Designing a nanobody against a Paenibacillus PilZ domain protein

A lone lysine stands near the end of the target chain, in a site otherwise made largely of acidic and hydrophobic side chains. The target is a PilZ domain-containing protein from Paenibacillus, and the binder is a nanobody (VHH).

Target sequence: MSVNNKRSFFRVEFQHPLCAELKIIDYEVIDPESKIVKAALVNLSAGGARFYTASPLPEEDHLLVELKFTAMGKEYKPVGTIARSILPEEGHYEYSAQFSLDETDTAALTGMLNQMSVKLRKTPVLTGCSFCTDEDLIGFKPL

Starting nanobody: QVQLVESGGGLVQPGRSLRLSCAASGYTIKNANVAWYRQAPGKQRELVASIIFRQYTVYADSVKGRFTISRDNGKNTVYLQMNSLKPEDTAVYYCNVGNDKYWGQGTQVTVSS

In silico complex, binder last:
Amino acid sequence: MSVNNKRSFFRVEFQHPLCAELKIIDYEVIDPESKIVKAALVNLSAGGARFYTASPLPEEDHLLVELKFTAMGKEYKPVGTIARSILPEEGHYEYSAQFSLDETDTAALTGMLNQMSVKLRKTPVLTGCSFCTDEDLIGFKPL
Amino acid sequence: QVQLVESGGGLVQPGRSLRLSCAASGYTIKNANVAWYRQAPGKQRELVASIIFRQYTVYADSVKGRFTISRDNGKNTVYLQMNSLKPEDTAVYYCNVGNDKYWGQGTQVTVSS
């Protein structure tokens, strides 16, 4: 398990958010579908992500989550902990997750993000990536 | 008490422009989802434009490239710049803040020769 060594990771800021499925791992829930939350990623690195949800996440220290998304034709499922709730308000919950990746997965994700960033200079969305559709974005409504 | 006041509507010839304003009081729009909807007679209300998660804009296909939603957080006001207006744009335009939570009373836009 990688130790945080204060290295800054290459980070991509999305002009159009990347949609992900957030799965709460270490929250004992009998109904597995009730612990899957839609997330709109606004930035991403091998060290973590910043994202929005329409509903609040459980208020637990070190809540363990998996973020599943597709980028450049490949599915990624980094696991991490919720580091902080940033500016929460009704209907607009903002979080950051800090990933715990080994060196192989860190290199793979960083390499993918470098390639992705080059292509994103030409267009805000790419095929083979789970960028939010307009319908996804409109669907980020509170209950 | 929350109030949304739309202004800027009117009668205009096709091809011209209008700018709608929605001034909010009693509610800070800085971090809210904001939107413009419209309703033509006999039709259902439809989304025209929205700003979601502070920065992501969504437009109906019928207005893409012609309309621009924006906001001024210092004035707590949402705008809709409507260029190249067509008769099909004739409707009452409603400001919406907070994901259907607060609505203005509407402003009429009529595009006619």

All structures and binding outcomes here are computed, and none has been measured. Residues are numbered sequentially along each chain, without an antibody numbering scheme.

At the start, the binder's CDR2 loop lies on a mostly hydrophobic surface, while CDR1 and CDR3 approach the target's stretch from E89 to H92. CDR3 also reaches that lysine, K141. Each trial edits the best design so far and is compared with it.

Problem: What happens when CDR2 takes a larger ring and a branched side chain, in F53W+Q55V?

Solution: The pair is predicted to weaken binding greatly, and the starting design stays. Binder F53 sits against the target's A40, Y52, H92 and F140, while binder Q55 has no lasting contact. After the edits, the nanobody cannot be placed reliably. Tryptophan may be too bulky for this spot, though the valine could share the blame.

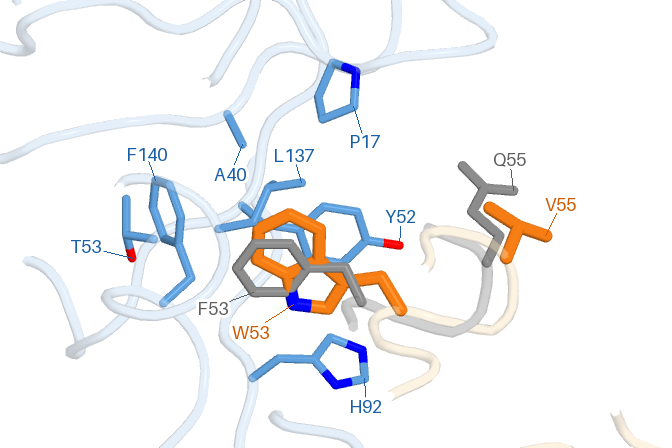
F53W+Q55V near target A40, Y52, H92 and F140, with old side chains gray, new ones orange and target residues blue. Throughout, dashed lines are the polar contacts of just the one model drawn; the description keeps to bonds found in a majority of the models.

Problem: How does N33D, which turns an amide into an acid in CDR1, affect the design?

Solution: It is predicted to strengthen binding and is carried forward. Binder N33 only grazes the target's H92 and F140, whereas D33 hydrogen-bonds to H92, plausibly because a carboxylate is the stronger acceptor. Binder S50, I52 and N99 also gain contact with target K141, although binder F53 loses its packing against H92.

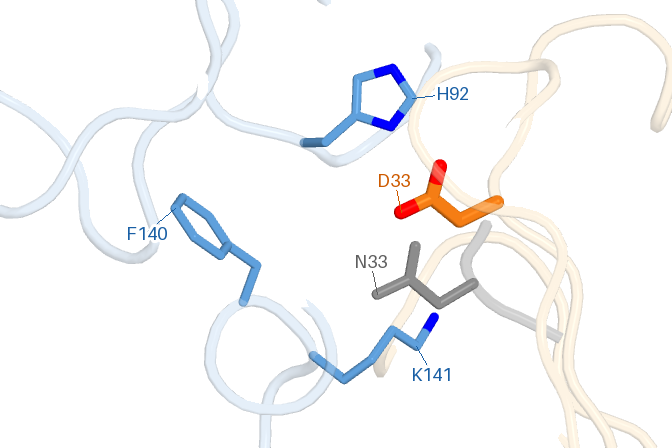
N33D beside target H92, F140 and K141.

Problem: What follows when Y27S removes an aromatic ring from CDR1?

Solution: Predicted binding hardly changes, and the edit is not kept. Binder Y27 just brushes target E90, and serine makes no steady contact. The ring seems to contribute little here.

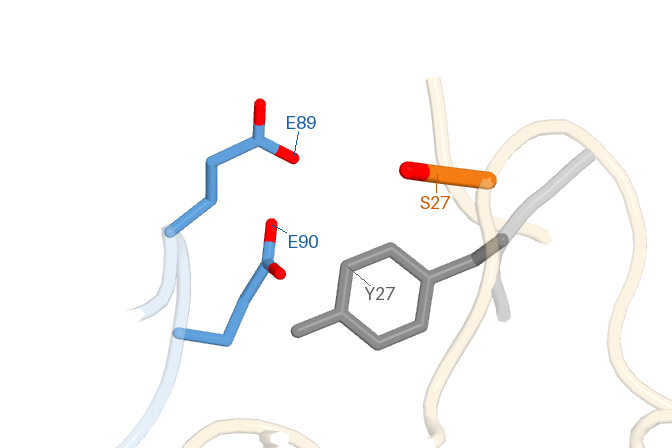
Y27S with target E89 and E90.

Problem: In CDR3, N99S+K101E shortens one side chain and reverses the charge of another. Which way does binding go?

Solution: These edits are predicted to impair binding and are dropped. Binder N99 hydrogen-bonds to the target's K141 and G91 backbone and rests on P142, but serine keeps only the P142 contact. Binder K101 has no steady partner in the best design so far, while E101 puts a negative charge near target E90. Lost hydrogen bonds, repulsion or both could be responsible.

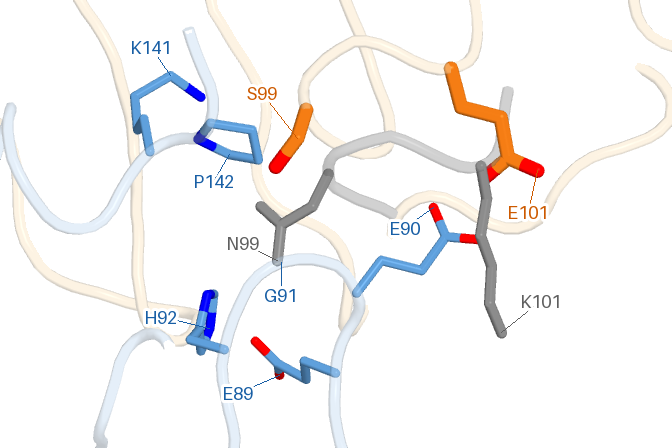
N99S+K101E near target E90, G91, K141 and P142.

Problem: Suppose CDR2 becomes more hydrophobic through S50A+Q55L+Y56F. What then?

Solution: Binding is predicted to weaken, so the best design so far stands. Binder position 50 loses its packing against target K141, and position 55 its faint touch on target F14. Binder F56 keeps the tyrosine's contacts with target H16 and P17 and adds Q15 and V42. That wider packing apparently cannot offset the losses, which include the hydrogen bond from binder N99 to target G91.

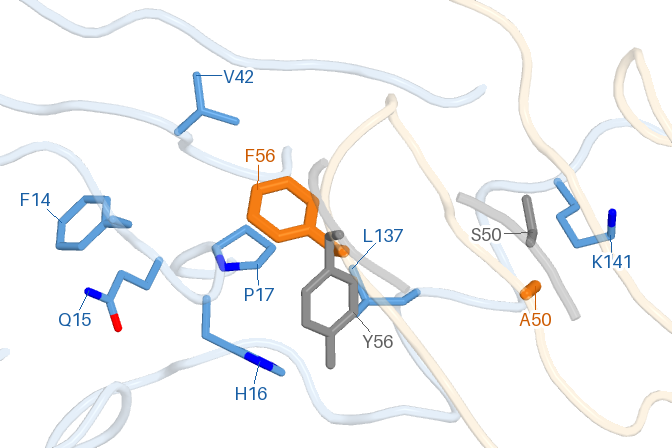
Y56F and S50A with target Q15, H16, P17, V42 and K141.

Problem: What comes of rearranging charges across CDR2 and CDR3 with S50D+G98R+D100N?

Solution: The combination is predicted to improve binding, and all three edits join N33D. Binder D50 lies against target K141, as serine does, and adds a salt bridge to it. Binder R98 reaches target E89, where glycine only skims G91, and N100 touches target P142 more lightly than D100 does. Pairing an acid with the lysine is an attractive explanation, but this trial does not isolate it.

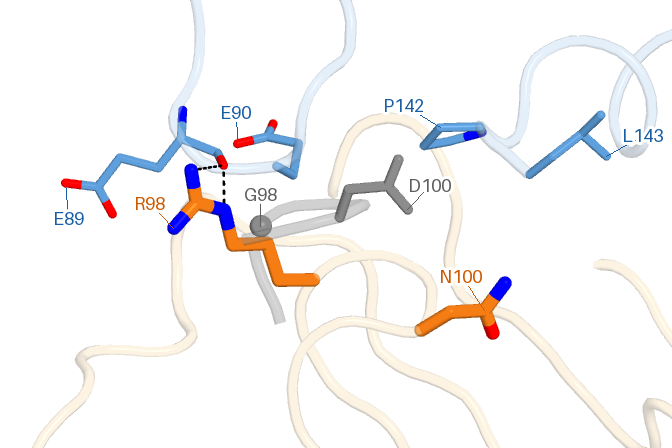
G98R and D100N with target E89, E90, P142 and L143.

Problem: R54K+N99D swaps one base for another in CDR2 and adds an acid to CDR3. What is the net effect?

Solution: Binding is predicted to stay about level, and neither edit is kept. Binder R54 has a hydrogen bond to target Y52 and a salt bridge to E94, while lysine merely grazes Y52 and L87. At binder position 99, hydrogen bonds to target H92 and K141 give way to a salt bridge with K141. A loss and a gain may cancel, or both may be minor.

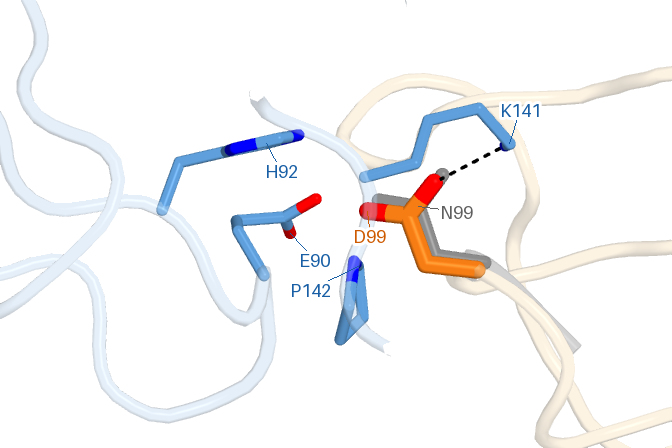
N99D near target H92, K141 and P142.

Problem: How does the design respond to an edit in each loop, N31D+F53R+N100G?

Solution: The set is predicted to impair binding severely and is discarded. Beforehand, binder N31 has no stable contact and N100 only brushes target P142 and L143, but F53 nestles among the target's A40, Y52, H92 and F140. Afterwards, no dependable complex emerges. A charge in that largely aromatic patch is the likeliest cause, though the other edits may contribute.

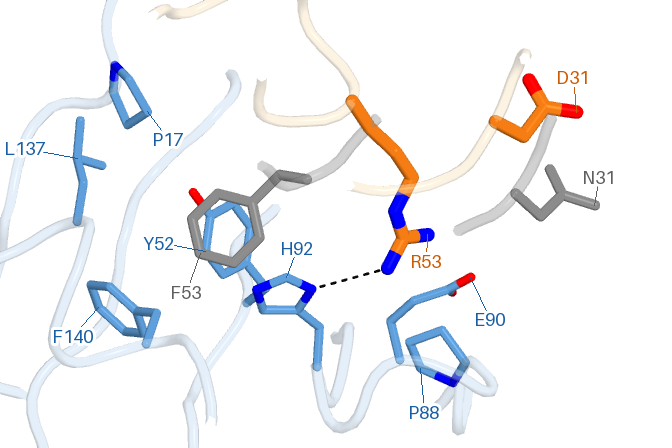
F53R and N31D with target Y52, E90, H92 and F140.

Problem: What does F53V do alone, keeping this CDR2 position hydrophobic but making it smaller?

Solution: It is predicted to weaken binding sharply, so phenylalanine stays. With valine, the model no longer settles on a trustworthy placement, and here the result belongs to one edit. Hydrophobicity alone appears insufficient, probably because valine is too short to span the target's A40, Y52, H92 and F140 as the flat ring does.

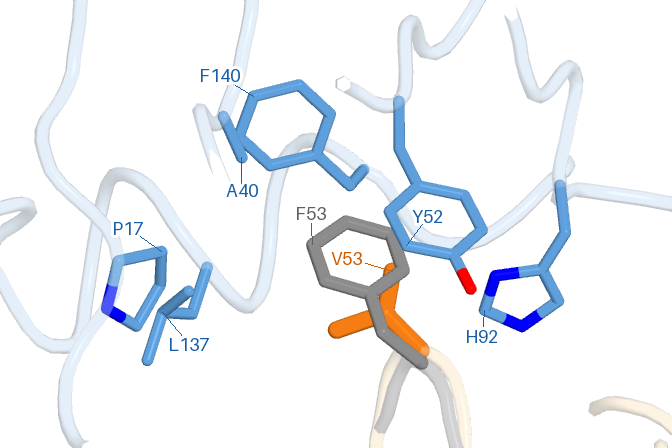
F53V among target A40, Y52, H92 and F140.

Problem: Consider Y56I+Y59H+R98K, which replaces two CDR2 tyrosines and the CDR3 arginine. What should we expect?

Solution: Together they are predicted to impair binding greatly, and none is retained. Binder Y56 covers the target's Q15, H16, P17 and V42 and hydrogen-bonds to the F14 backbone. Binder Y59 lightly touches target D134, and R98 leans on E89. The edited nanobody has no reliable bound arrangement. Losing the broad ring at 56 is a reasonable suspect, but that edit is not tested alone.

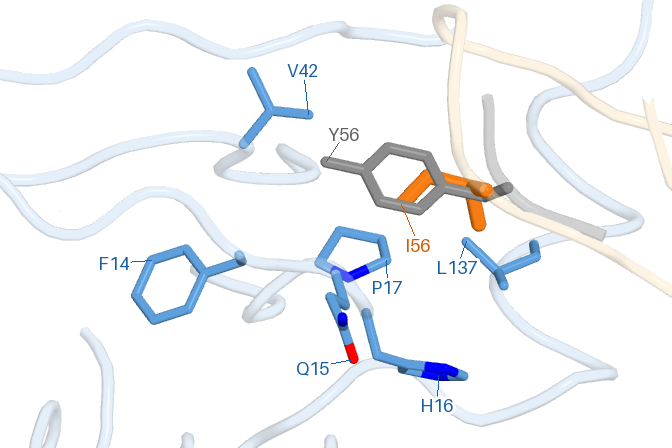
Y56I with target F14, Q15, H16, P17 and V42.

Problem: What if R98Y exchanges a positive charge in CDR3 for an aromatic ring?

Solution: The edit is predicted to leave binding much the same, and arginine remains. Binder R98 rests against target E89. Tyrosine does too, and it also contacts E90 and hydrogen-bonds to the E89 backbone. These added contacts bring no evident benefit.

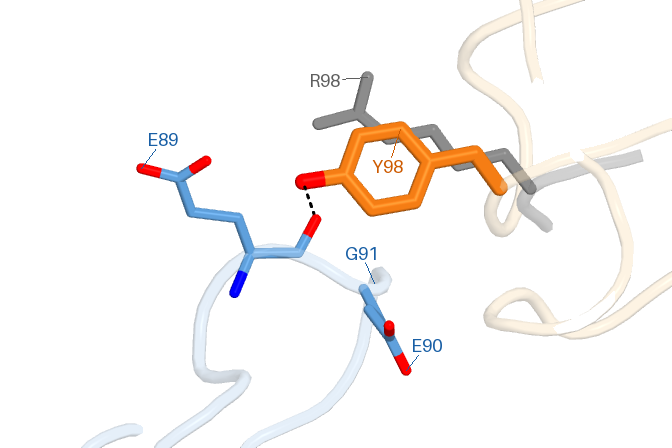
R98Y beside target E89, E90 and G91.

Problem: Where does R54P+Y56F lead, with a proline added to CDR2 and a hydroxyl removed?

Solution: This pair is predicted to weaken binding and is set aside. Binder P54 lies against target Y52 but lacks arginine's hydrogen bond to it and salt bridge to E94. Binder F56 loses the bond to target F14 and moves from Q15 and H16 toward A40 and L137. The whole nanobody shifts, and its F53 comes away from target A40 and F140. Proline may distort the loop next to that ring, although Y56F could also play a part.

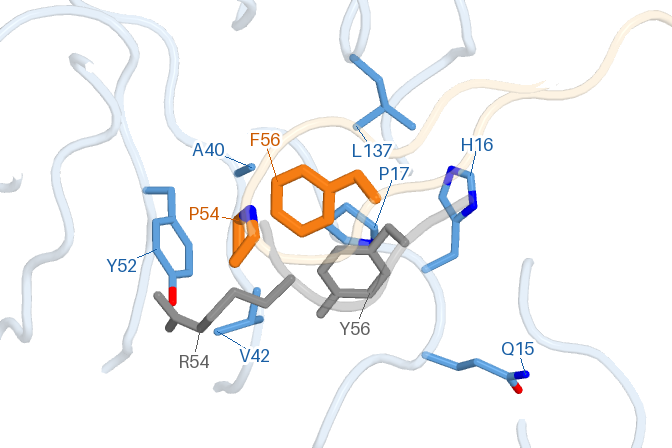
Y56F and R54P with target P17, A40, V42, Y52 and L137.

Problem: Neither binder A32 in CDR1 nor T57 in CDR2 has a steady target contact. What does A32S+T57P do?

Solution: It is predicted to strengthen binding greatly, and both edits are carried forward. Their own contacts do not explain this, since S32 scarcely reaches target E90 and P57 has no lasting partner. Elsewhere, binder D33 gains packing against target H92, I52 meets F140, and the backbone of Y59 hydrogen-bonds to D134. Meanwhile binder R54 loses its bonds to target Y52 and E94, and Y56 its bond to F14. Proline may hold CDR2 in a favorable shape, but the two edits cannot be separated.

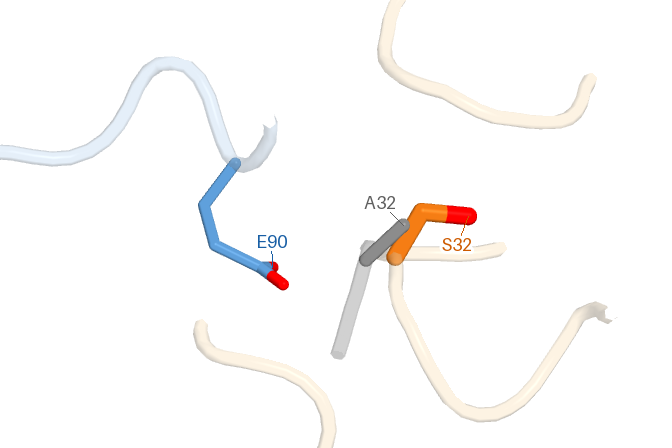
A32S near target E90.

Problem: What is the effect of R98G, which returns this CDR3 position to glycine?

Solution: Little change in binding is predicted, and the best design so far keeps R98. Arginine by now only skims target E89, and glycine skims E90. The side chain looks dispensable in this design, which hints that the earlier gain from S50D+G98R+D100N owes more to the other edits.

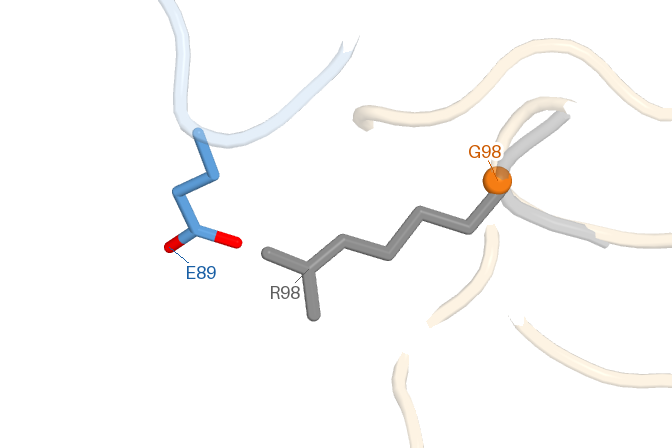
R98G with target E89.

Problem: How do the conservative edits N31Q+R54K+Y59F in CDR1 and CDR2 turn out?

Solution: Predicted binding holds roughly steady, and they are not adopted. Either amide at binder position 31 brushes target E90. Binder R54 now has only faint contact with target Y52 and E94, which lysine gives up. Binder F59 preserves the hydrogen bond to target D134, as expected for a bond made through the backbone.

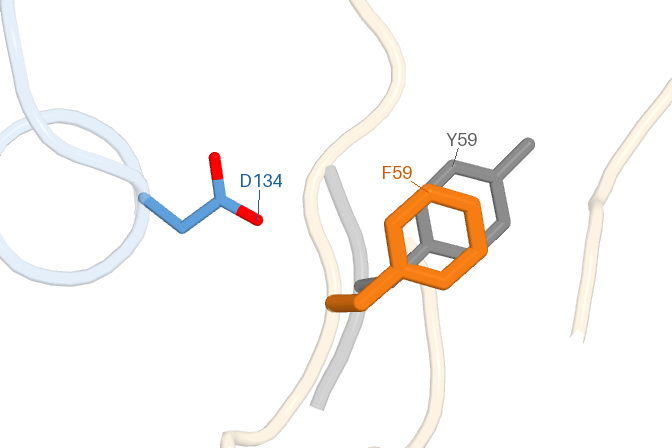
Y59F beside target D134.

The best design overall carries A32S+N33D+S50D+T57P+G98R+D100N. It is predicted to bind far more strongly than the starting nanobody, and its interface is modelled with confidence.

Final nanobody: QVQLVESGGGLVQPGRSLRLSCAASGYTIKNSDVAWYRQAPGKQRELVADIIFRQYPVYADSVKGRFTISRDNGKNTVYLQMNSLKPEDTAVYYCNVRNNKYWGQGTQVTVSS

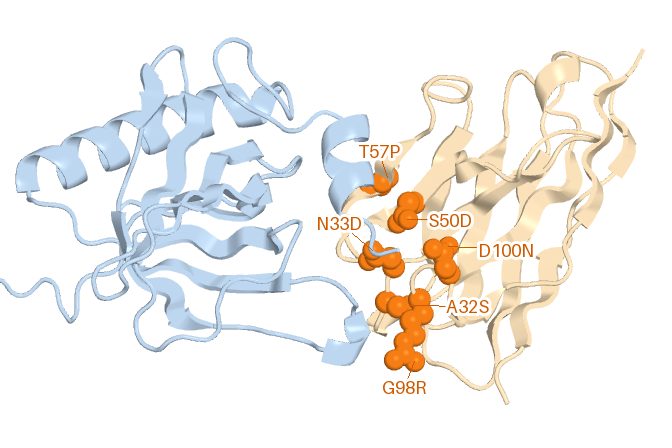
The final complex, with the target pale blue, the binder pale orange and side chains that differ from the start as orange spheres.

What, then, does this target want? The predictions favor an aromatic core in CDR2, with phenylalanine at binder position 53 against target A40, Y52, H92 and F140, and tyrosine at 56 over Q15, P17 and V42. Binder L47, I52 and V58 extend the hydrophobic contact around target L137 and I138, and binder K64 pairs with target D134, though no trial tests these four.

Around that core, the predictions favor well-placed polar groups on the binder: aspartate at 33 for target H92, and aspartate at 50 with asparagine at 99 for target K141. Serine at 32 and proline at 57 are favored as a pair, despite little direct contact. Binder positions 27 and 98 tolerate quite different side chains.

The clearest thing to avoid is replacing binder F53, since every design that does so is predicted to bind far more weakly. On the less certain evidence of combined edits, the predictions also disfavor replacing Y56, putting proline at 54, and placing an acid at 101 near the target's E90.